# A nanobody against ATP synthase subunit delta

The target was ATP synthase subunit delta from Breznakia, possibly a single domain of it. Both chains are numbered sequentially, with no antibody numbering scheme.

Target sequence: MASLAAVRYSQALFELGKEEKKLDVFKKDLENIDNVILENQELSQVLKHPQVEKEDRKAILVKIFKDVDPLIINFLKLLVDRNRFQSIHEIKKDYIHLYNEFNGIEIAYVYSAKSLDDEELSSIVKILEKRFDKKIEVKTRIDETLLAGIRIKVHGEVLDNTIENQMNRMKEQVVKKVL

Starting nanobody: QVQLQESGGGLVQAGGSLTLSCAVSGLTFRINTIGWFRQAPGKEREFVAAIFWSIEFKYYTDSVKGRFTISRDNAKNTVFLQMNSLKPEDTAVYYCAALLPGEGPDFINERSYNYWGQGTQVTVSS

This is the structural model for those sequences.
């Protein structure tokens, strides 16, 4: 759960994105920034270090993130000024949550003992979108502790028997038509 | 494994200059940061300057800003510390050290550094 401070920053950024009609741009930019910082420990260390001057940290942000929206750069500079850059990951996560709620996108977490192929993933999305009457974005995880099948967590619910059964019935109907 | 070898220390008059070198060898592709530290007689080892390996960033402690310059050979295995306008309080053993990726590194904190050179003595006479 994001901290109160992180929620305030993400909400302010989300409202600005609505006003500027840049919700998609902001989402893309935040995802890019978060990934770059997670993958580059040198950059993360400098941007979060209290003894590095704020002006030096801002200069690095401008240099590294030349291609992001100017409003996002200003937002990052604000986080530096407020010593809140440590919260960038939480802010990105909460922004994405707000984005998905606004656009009617539901996130489904699909756990399986083995990776799912594209056909299986497509079937899961189709079933879930029909069930919830929403766009579904699937995030997959391998969980070797699962004894059988798949487990789906979406909208606070666990849907493992119903979805797996529907997938199996669809596969059976395909085999019958061929035979 | 990373190995570091300092050189260039010596005796110099106040106001003079010295250039320290840090030759870096071994698994150098893992290095995040090369830092210079110094330890004066009877004092704790303290941070002096750092150069970041893959981003363009250099950092100096306040007491050496404007007098010291850290740089790296374009061939990328030697780091230099150019020390100008030397003062008697700059007298110390100077160490270079390598910081590798890890949990919560702090390039100013000597405890974050994984590999250290043997040190080179710098003595500034008044």
């Amino acid at each position: 759960m994001a901290s109160l401070a992180a929620v305030r920053y993400s909400q302010a950024l989300f409202e600005l994105g609505k006003e500027e009609k840049k919700l998609d741009v902001f989402k893309k930019d935040l995802e890019n920034i978060d990934n770059v910082i997670l993958e580059n420990q040198e950059l993360s260390q400098v941007l979060k270090h209290p003894q590095v001057e704020k002006e030096d940290r801002k200069a690095i942000l401008v240099k590294i993130f030349k291609d992001v929206d100017p409003l996002i750069i200003n937002f990052l500079k604000l986080l530096v000024d407020r010593n809140r850059f440590q919260s960038i990951h939480e802010i990105k996560k909460d922004y994405i949550h707000l984005y998905n709620e606004f656009n009617g996108i539901e996130i489904a977490y699909v756990y399986s003992a083995k990776s799912l192929d594209d056909e299986e993933l497509s079937s899961i999305v189709k079933i879930l979108e029909k069930r919830f009457d929403k766009k579904i974005e699937v995030k997959t995880r391998i969980d070797e502790t699962l004894l059988a099948g798949i487990r789906i967590k979406v909208h606070g619910e666990v849907l493992d028997n119903t979805i797996e059964n529907q997938m199996n019935r669809m596969k059976e109907q395909v085999v019958k038509k061929v035979l | 494994q990373v190995q570091l070898q300092e050189s260039g220390g010596g005796l110099v008059q106040a106001g003079g200059s010295l250039t320290l070198s840090c030759a870096v060898s071994g698994l150098t592709f893992r290095i995040n940061t090369i830092g210079w530290f110094r330890q004066a007689p009877g004092k704790e080892r303290e941070f002096v300057a750092a150069i970041f390996w893959s981003i363009e960033f250099k950092y100096y402690t306040d007491s050496v800003k404007g007098r010291f310059t850290i740089s790296r050979d374009n061939a990328k295995n030697t780091v230099f510390l150019q020390m100008n306008s030397l003062k008697p309080e700059d007298t110390a053993v100077y160490y270079c050290a390598a910081l590798l990726p890890g949990e919560g590194p702090d390039f100013i904190n000597e405890r974050s550094y994984n590999y250290w050179g043997q040190g080179t003595q710098v003595t500034v006479s008044s």

All structures and binding outcomes here were computed, and none has been checked by experiment.

## Step 1: E56R/E103P

In the starting nanobody, Glu56 of CDR2 formed a salt bridge with target Lys63, while Glu103 of CDR3 only grazed target Gln41. The E56R/E103P variant showed a gain in predicted affinity and became the template for the next step.

Neither new residue held a steady contact. Binder Asn32 moved its hydrogen bond from target Gln41 to Gln45 and stopped packing on Glu42, binder Phe52 picked up Gln45, and binder Pro105 left Gln41. These shifts did not explain the gain, but the salt bridge appeared dispensable.

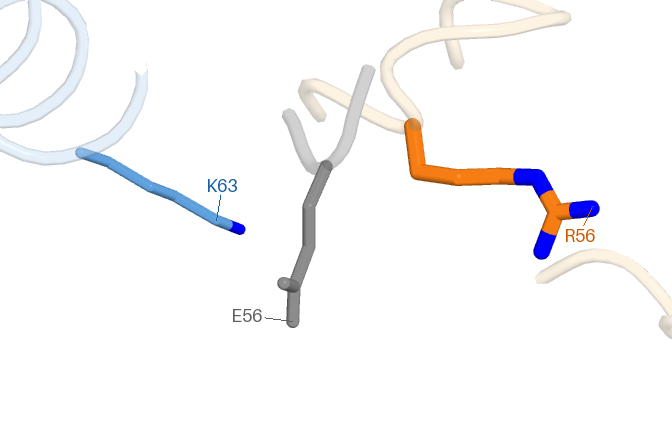
E56R beside target Lys63, with the old side chain gray, the new one orange and target residues blue. Each close-up shows one of several predicted models, with close polar atoms joined by dashes; the description keeps to bonds found in a majority of the models.

## Step 2: G102R/N114D

Both mutations lay in CDR3, where the backbone of Gly102 hydrogen-bonded to target Gln41 and Asn114 had no lasting contact. Applied to the template, G102R/N114D disfavored predicted binding and was dropped.

The variant had no reliable bound pose. Glycine permits backbone angles that arginine adopts poorly, so the loop may have been distorted, although an effect of Asp114 could not be excluded.

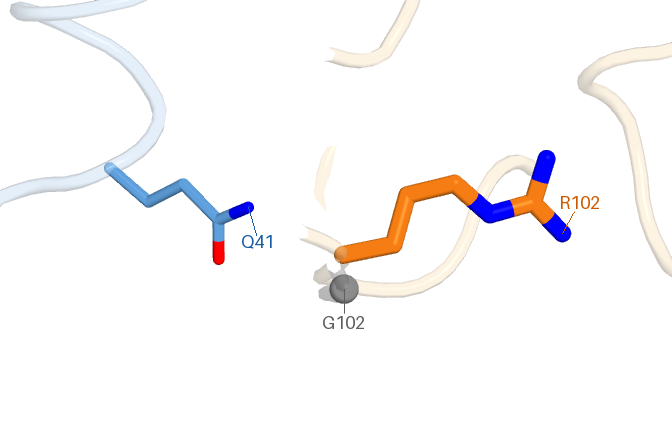
G102R beside target Gln41.

## Step 3: I55E/F57Y

In CDR2, Ile55 packed against target Glu42 and made a backbone hydrogen bond to it. Phe57 lay on target Val46, Val52, Asp56 and Ile60. I55E/F57Y pushed predicted binding sharply downward, and the template was kept.

The complex could not be modelled with confidence. Glu55 would have set one carboxylate beside another, and Tyr57 would have brought a hydroxyl onto a mostly nonpolar patch. Either could have been costly.

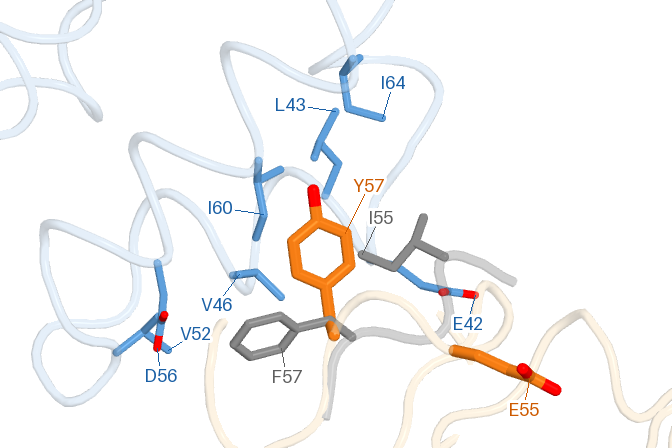
I55E/F57Y laid onto the template's pose, near target Glu42, Val46, Val52 and Ile60.

## Step 4: W53K/F107Q

Trp53 of CDR2 brushed target Glu42, and Phe107 of CDR3 packed against target His49 and Val52. The binder with W53K/F107Q was predicted to be a far weaker hit than the template and was set aside.

No dependable pose emerged. Glutamine lacks the flat, nonpolar face that phenylalanine offers to a histidine ring and a valine. Losing it was a plausible cause, though Lys53 may have contributed.

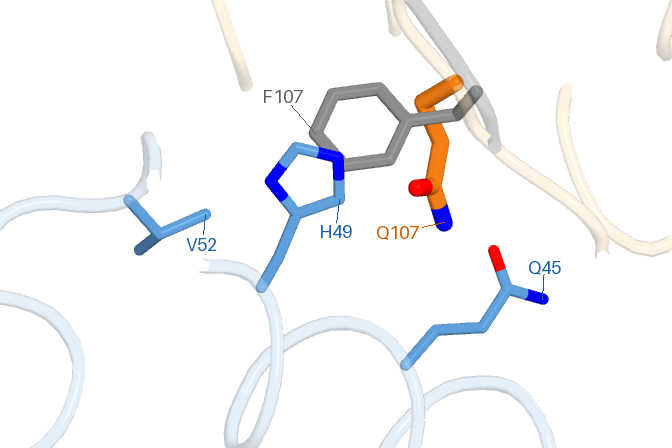
F107Q laid onto the template's pose, near target Gln45, His49 and Val52.

## Step 5: F52L/R56D

Phe52 of CDR2 rested on the target helix at Glu42, Gln45 and Val46, whereas binder Arg56 had no stable partner. Predicted binding after F52L/R56D improved, and this variant became the template.

Leu52 packed only on target Glu42, and binder Asp56 lightly touched target Lys63. Binder Thr33 gained backbone and side-chain hydrogen bonds to Glu42, and binder Asn32 packed on it again. The hydrogen bond from Asn32 to target Gln45 was lost, as were the backbone bond of binder Ile55 to Glu42 and the packing of binder Pro105 on Gln45. The smaller leucine may have let CDR1 close around Glu42, while aspartate removed a positive charge near Lys63. The two effects were not separated.

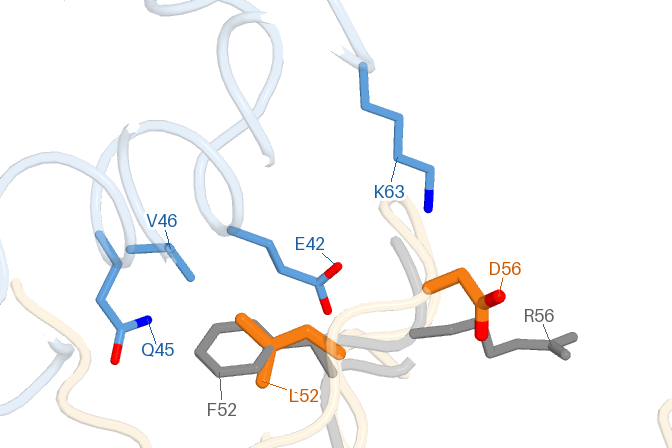
F52L/R56D with target Glu42, Gln45, Val46 and Lys63.

## Step 6: W53E/F107L

Binder Trp53 now made a backbone hydrogen bond to target Glu42. Binder Phe107 packed on target Gln45, His49 and Val52, and its backbone bonded to Gln45. The W53E/F107L variant suffered a large loss of predicted affinity and was discarded.

Its placement on the target was uncertain. Leucine kept position 107 nonpolar, so the ring's size and shape may have mattered as well. However, Glu53 also put a negative charge near target Glu42, which could have been enough by itself.

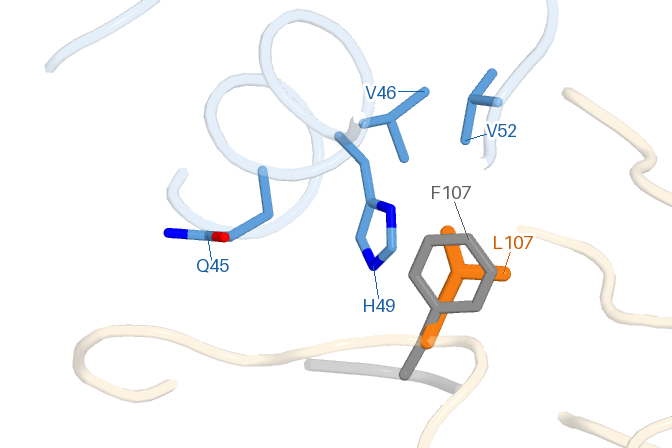
F107L with target Gln45, Val46, His49 and Val52.

## Step 7: N32Q/P105T

Asn32 of CDR1 packed on target Glu42, and Pro105 of CDR3 on target Gln41. Introduced into the template, N32Q/P105T favored predicted binding, and both mutations were carried forward.

Gln32 kept the contact with Glu42, while Thr105 hydrogen-bonded to target Gln45 through both backbone and side chain. Binder Pro101 came to rest on Glu42, and binder Gly102 lost its bond to Gln41. Threonine has a hydroxyl and a backbone NH, which proline lacks, and so plausibly suited the amide of Gln45. Gln32 may have shared in the gain.

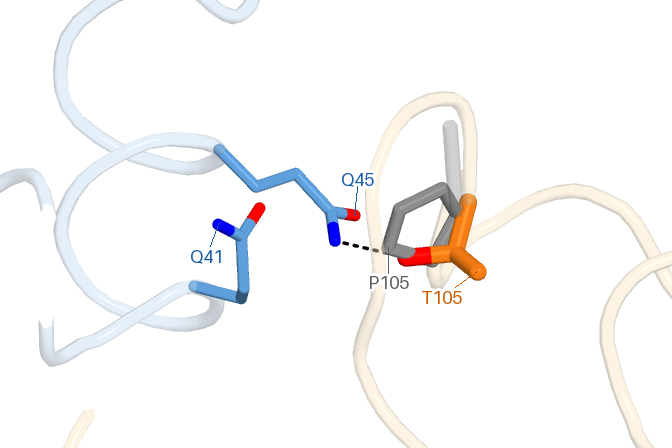
P105T with target Gln41 and Gln45.

## Step 8: D56E/Y59R

Binder Asp56 only skimmed target Lys63. Tyr59 of CDR2 hydrogen-bonded to the backbone of target Gln51 and packed against Gln51 and Val52 in a target loop. D56E/Y59R drove predicted binding steeply downward, so the template stood.

Glu56 engaged Lys63 no better than aspartate had. Arg59 preserved the hydrogen bond but not the packing, and binder Thr105 lost its backbone bond to target Gln45. Loss of the tyrosine ring was the likelier cause, which suggested that a hydrogen bond alone was insufficient there.

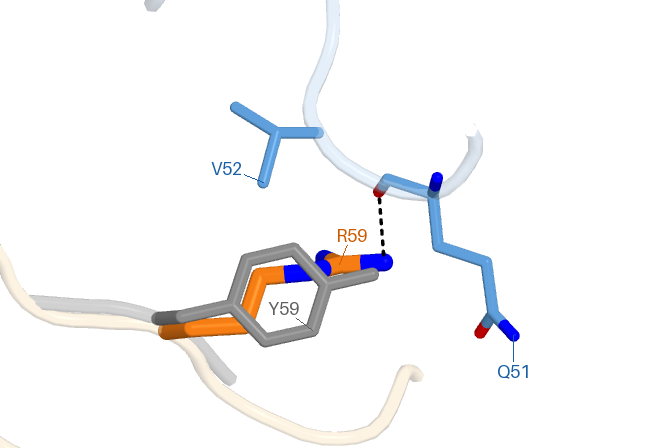
Y59R with target Gln51 and Val52.

## Step 9: I55V/F107Q

Binder Ile55 now packed on target Glu42, Leu43 and Val46, with a backbone hydrogen bond to Lys63. Binder Phe107 still held target Gln45, His49 and Val52. The binder with I55V/F107Q was computed to be a much weaker hit than the template and went no further.

It had no trustworthy pose. Valine, one carbon shorter, may have filled the space between the target helices less well. Yet Phe107 had now been replaced alongside different partner mutations, always with a large predicted loss, which pointed to its ring.

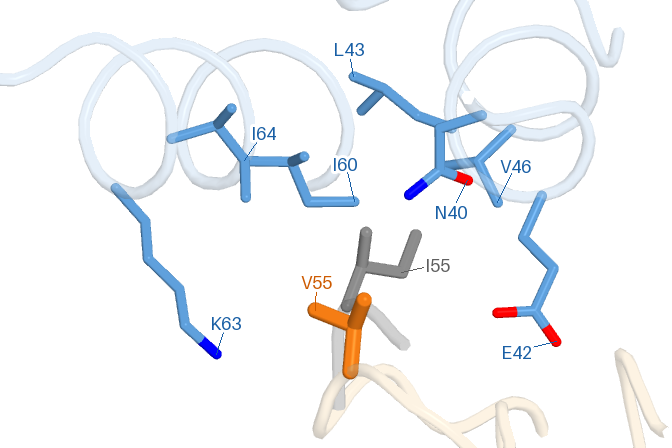
I55V laid onto the template's pose, near target Glu42, Leu43, Val46 and Lys63.

## Step 10: S54K/I108L

The hydroxyl of Ser54 in CDR2 hydrogen-bonded to target Asn40 and Glu42, and its backbone also bonded to Glu42. Ile108 of CDR3 packed on target His49 and Gln51. After S54K/I108L, predicted binding was reduced, and neither mutation was retained.

Leu108 made the same contacts as isoleucine, but Lys54 kept only the backbone bond and formed no salt bridge with Glu42. Binder Asp56 gained a backbone bond to target Lys63, while binder Pro101 left Glu42 and binder Thr105 lost its side-chain bond to Gln45. A short hydroxyl probably fitted this site better than a long, positively charged chain.

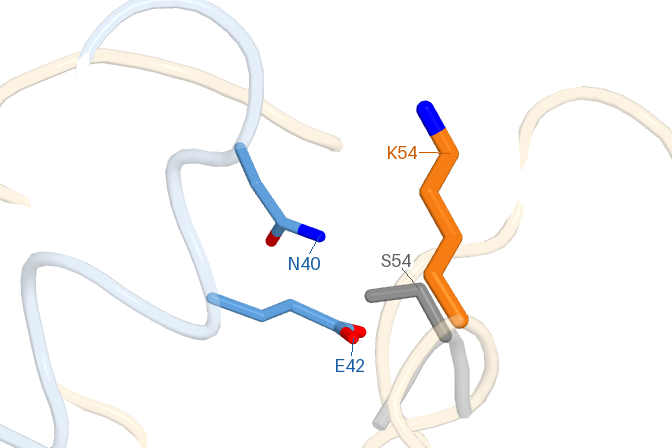
S54K with target Asn40 and Glu42.

## Step 11: T33R/L52T

Thr33 of CDR1 bonded to target Glu42 through backbone and side chain, and binder Leu52 packed against the same glutamate. The T33R/L52T variant showed a large loss of predicted affinity, leaving the template unchanged.

No convincing complex was obtained. Despite its complementary charge, arginine may have been too long to replace threonine's close hydrogen bond, and Thr52 offered less nonpolar surface than leucine.

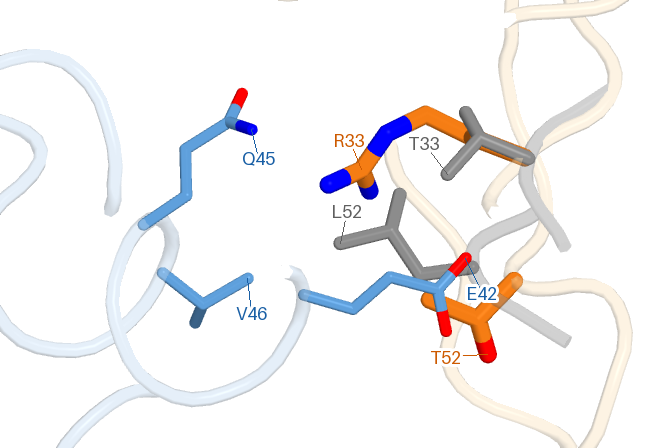
T33R/L52T laid onto the template's pose, near target Glu42, Gln45 and Val46.

## Step 12: W53S/I108L

Binder Trp53 held target Glu42 only through its backbone, and binder Ile108 lay against target His49 and Gln51. Applied to the template, W53S/I108L favored predicted binding, and the variant became the new template.

Ser53 kept the backbone bond and Leu108 kept the packing, so the contacts did not explain the gain. The indole was apparently unnecessary. Because Leu108 was tolerated here, Lys54 became the likelier source of the loss in step 10.

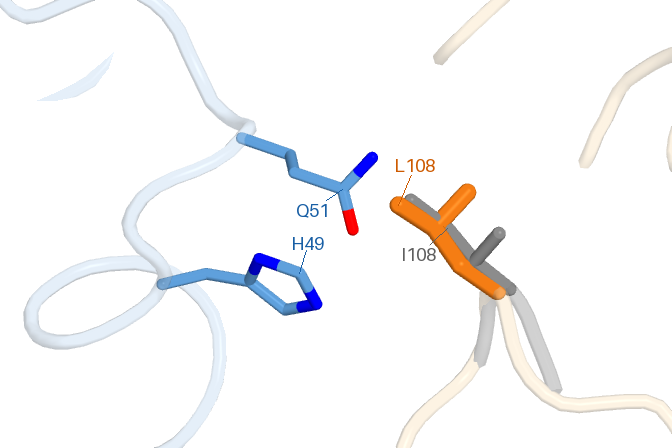
I108L with target His49 and Gln51.

## Step 13: T33N/L52N

Binder Thr33 still hydrogen-bonded to target Glu42, and binder Leu52 still packed on it. T33N/L52N sent predicted binding far downward and was not adopted.

The binder's position could not be assigned reliably. Asparagine can donate hydrogen bonds, but with a different reach from threonine, and at position 52 it replaced a nonpolar side chain with a polar one. As in step 11, the two positions changed together and could not be judged apart.

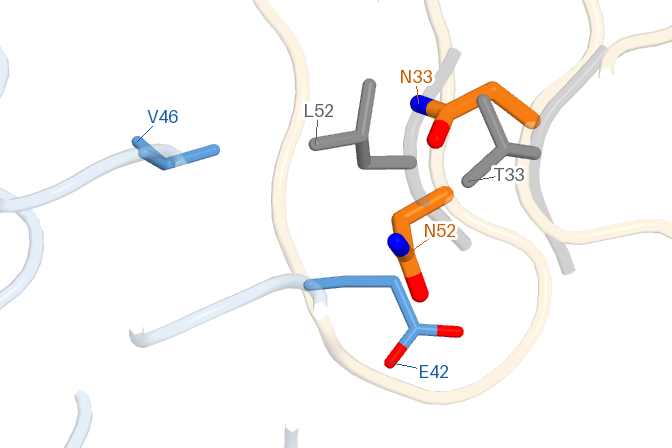
T33N/L52N with target Glu42 and Val46.

## Step 14: T105L/D106T

In CDR3, Thr105 made a backbone hydrogen bond to target Gln45, and Asp106 both hydrogen-bonded to and packed on target His49. The binder with T105L/D106T was a far weaker predicted hit than the template, which was retained.

Leu105 only grazed Gln45, Thr106 made faint contact with Gln45 and His49, and binder Phe107 lost its packing on His49. A new salt bridge from binder Asp56 to target Lys63 and a restored bond from binder Gly102 to target Gln41 did not compensate. The polar pair had probably held the loop in place, helping to seat Phe107.

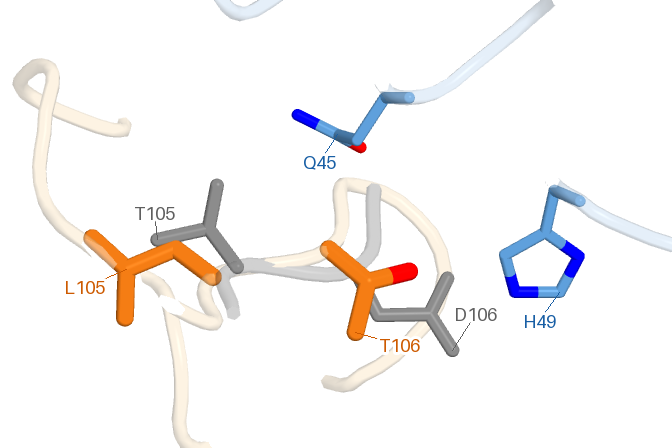
T105L/D106T with target Gln45 and His49.

## Step 15: L52D/P101D

Leu52 of CDR2 packed on target Glu42, and Pro101 of CDR3 on target Gln41. Predicted binding after L52D/P101D was greatly reduced, and the template was kept.

No credible pose was found. Both aspartates would have brought negative charge near Glu42, and losing proline may have loosened CDR3. Every polar replacement of Leu52 had accompanied a large predicted loss, though none was tested alone.

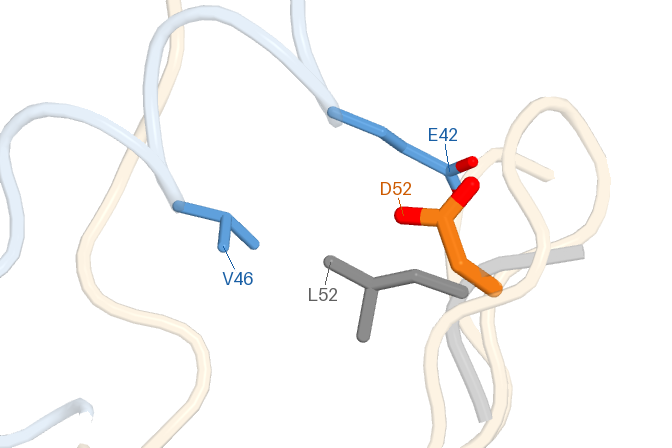
L52D laid onto the template's pose, near target Glu42 and Val46.

## The final design

The best design came from step 12 and differed from the start by N32Q/F52L/W53S/E56D/E103P/P105T/I108L. Its predicted binding was far better than that of the starting nanobody, and its interface was modelled with confidence.

Final nanobody: QVQLQESGGGLVQAGGSLTLSCAVSGLTFRIQTIGWFRQAPGKEREFVAAILSSIDFKYYTDSVKGRFTISRDNAKNTVFLQMNSLKPEDTAVYYCAALLPGPGTDFLNERSYNYWGQGTQVTVSS

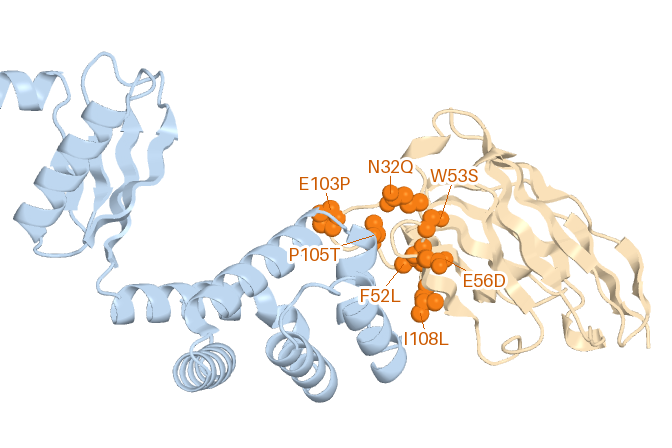
The final complex, with the target pale blue, the binder pale orange and side chains that differ from the start as orange spheres.

## What this target wanted from a binder

Mutations came in pairs, so preferences at single positions were inferred. Around target Glu42, the predictions favored short, neutral hydrogen-bonding side chains, namely binder Thr33 and Ser54, together with a nonpolar residue at position 52. Binder position 53 contributed through its backbone and could be small.

On the nonpolar surface formed by target Leu43, Val46, Val52, Ile60 and Ile64, they favored binder Ile55 and Phe57. Along target Gln45 and the loop bearing His49, Gln51 and Val52, they favored aromatic rings at binder positions 59 and 107, the polar pair Thr105 and Asp106, and an aliphatic residue at 108.

The predictions argued against adding acids near target Glu42, exchanging the short hydroxyls for long basic side chains, and giving up the aromatic rings. A salt bridge to target Lys63 appeared optional and did not offset lost contacts at Gln45 and His49.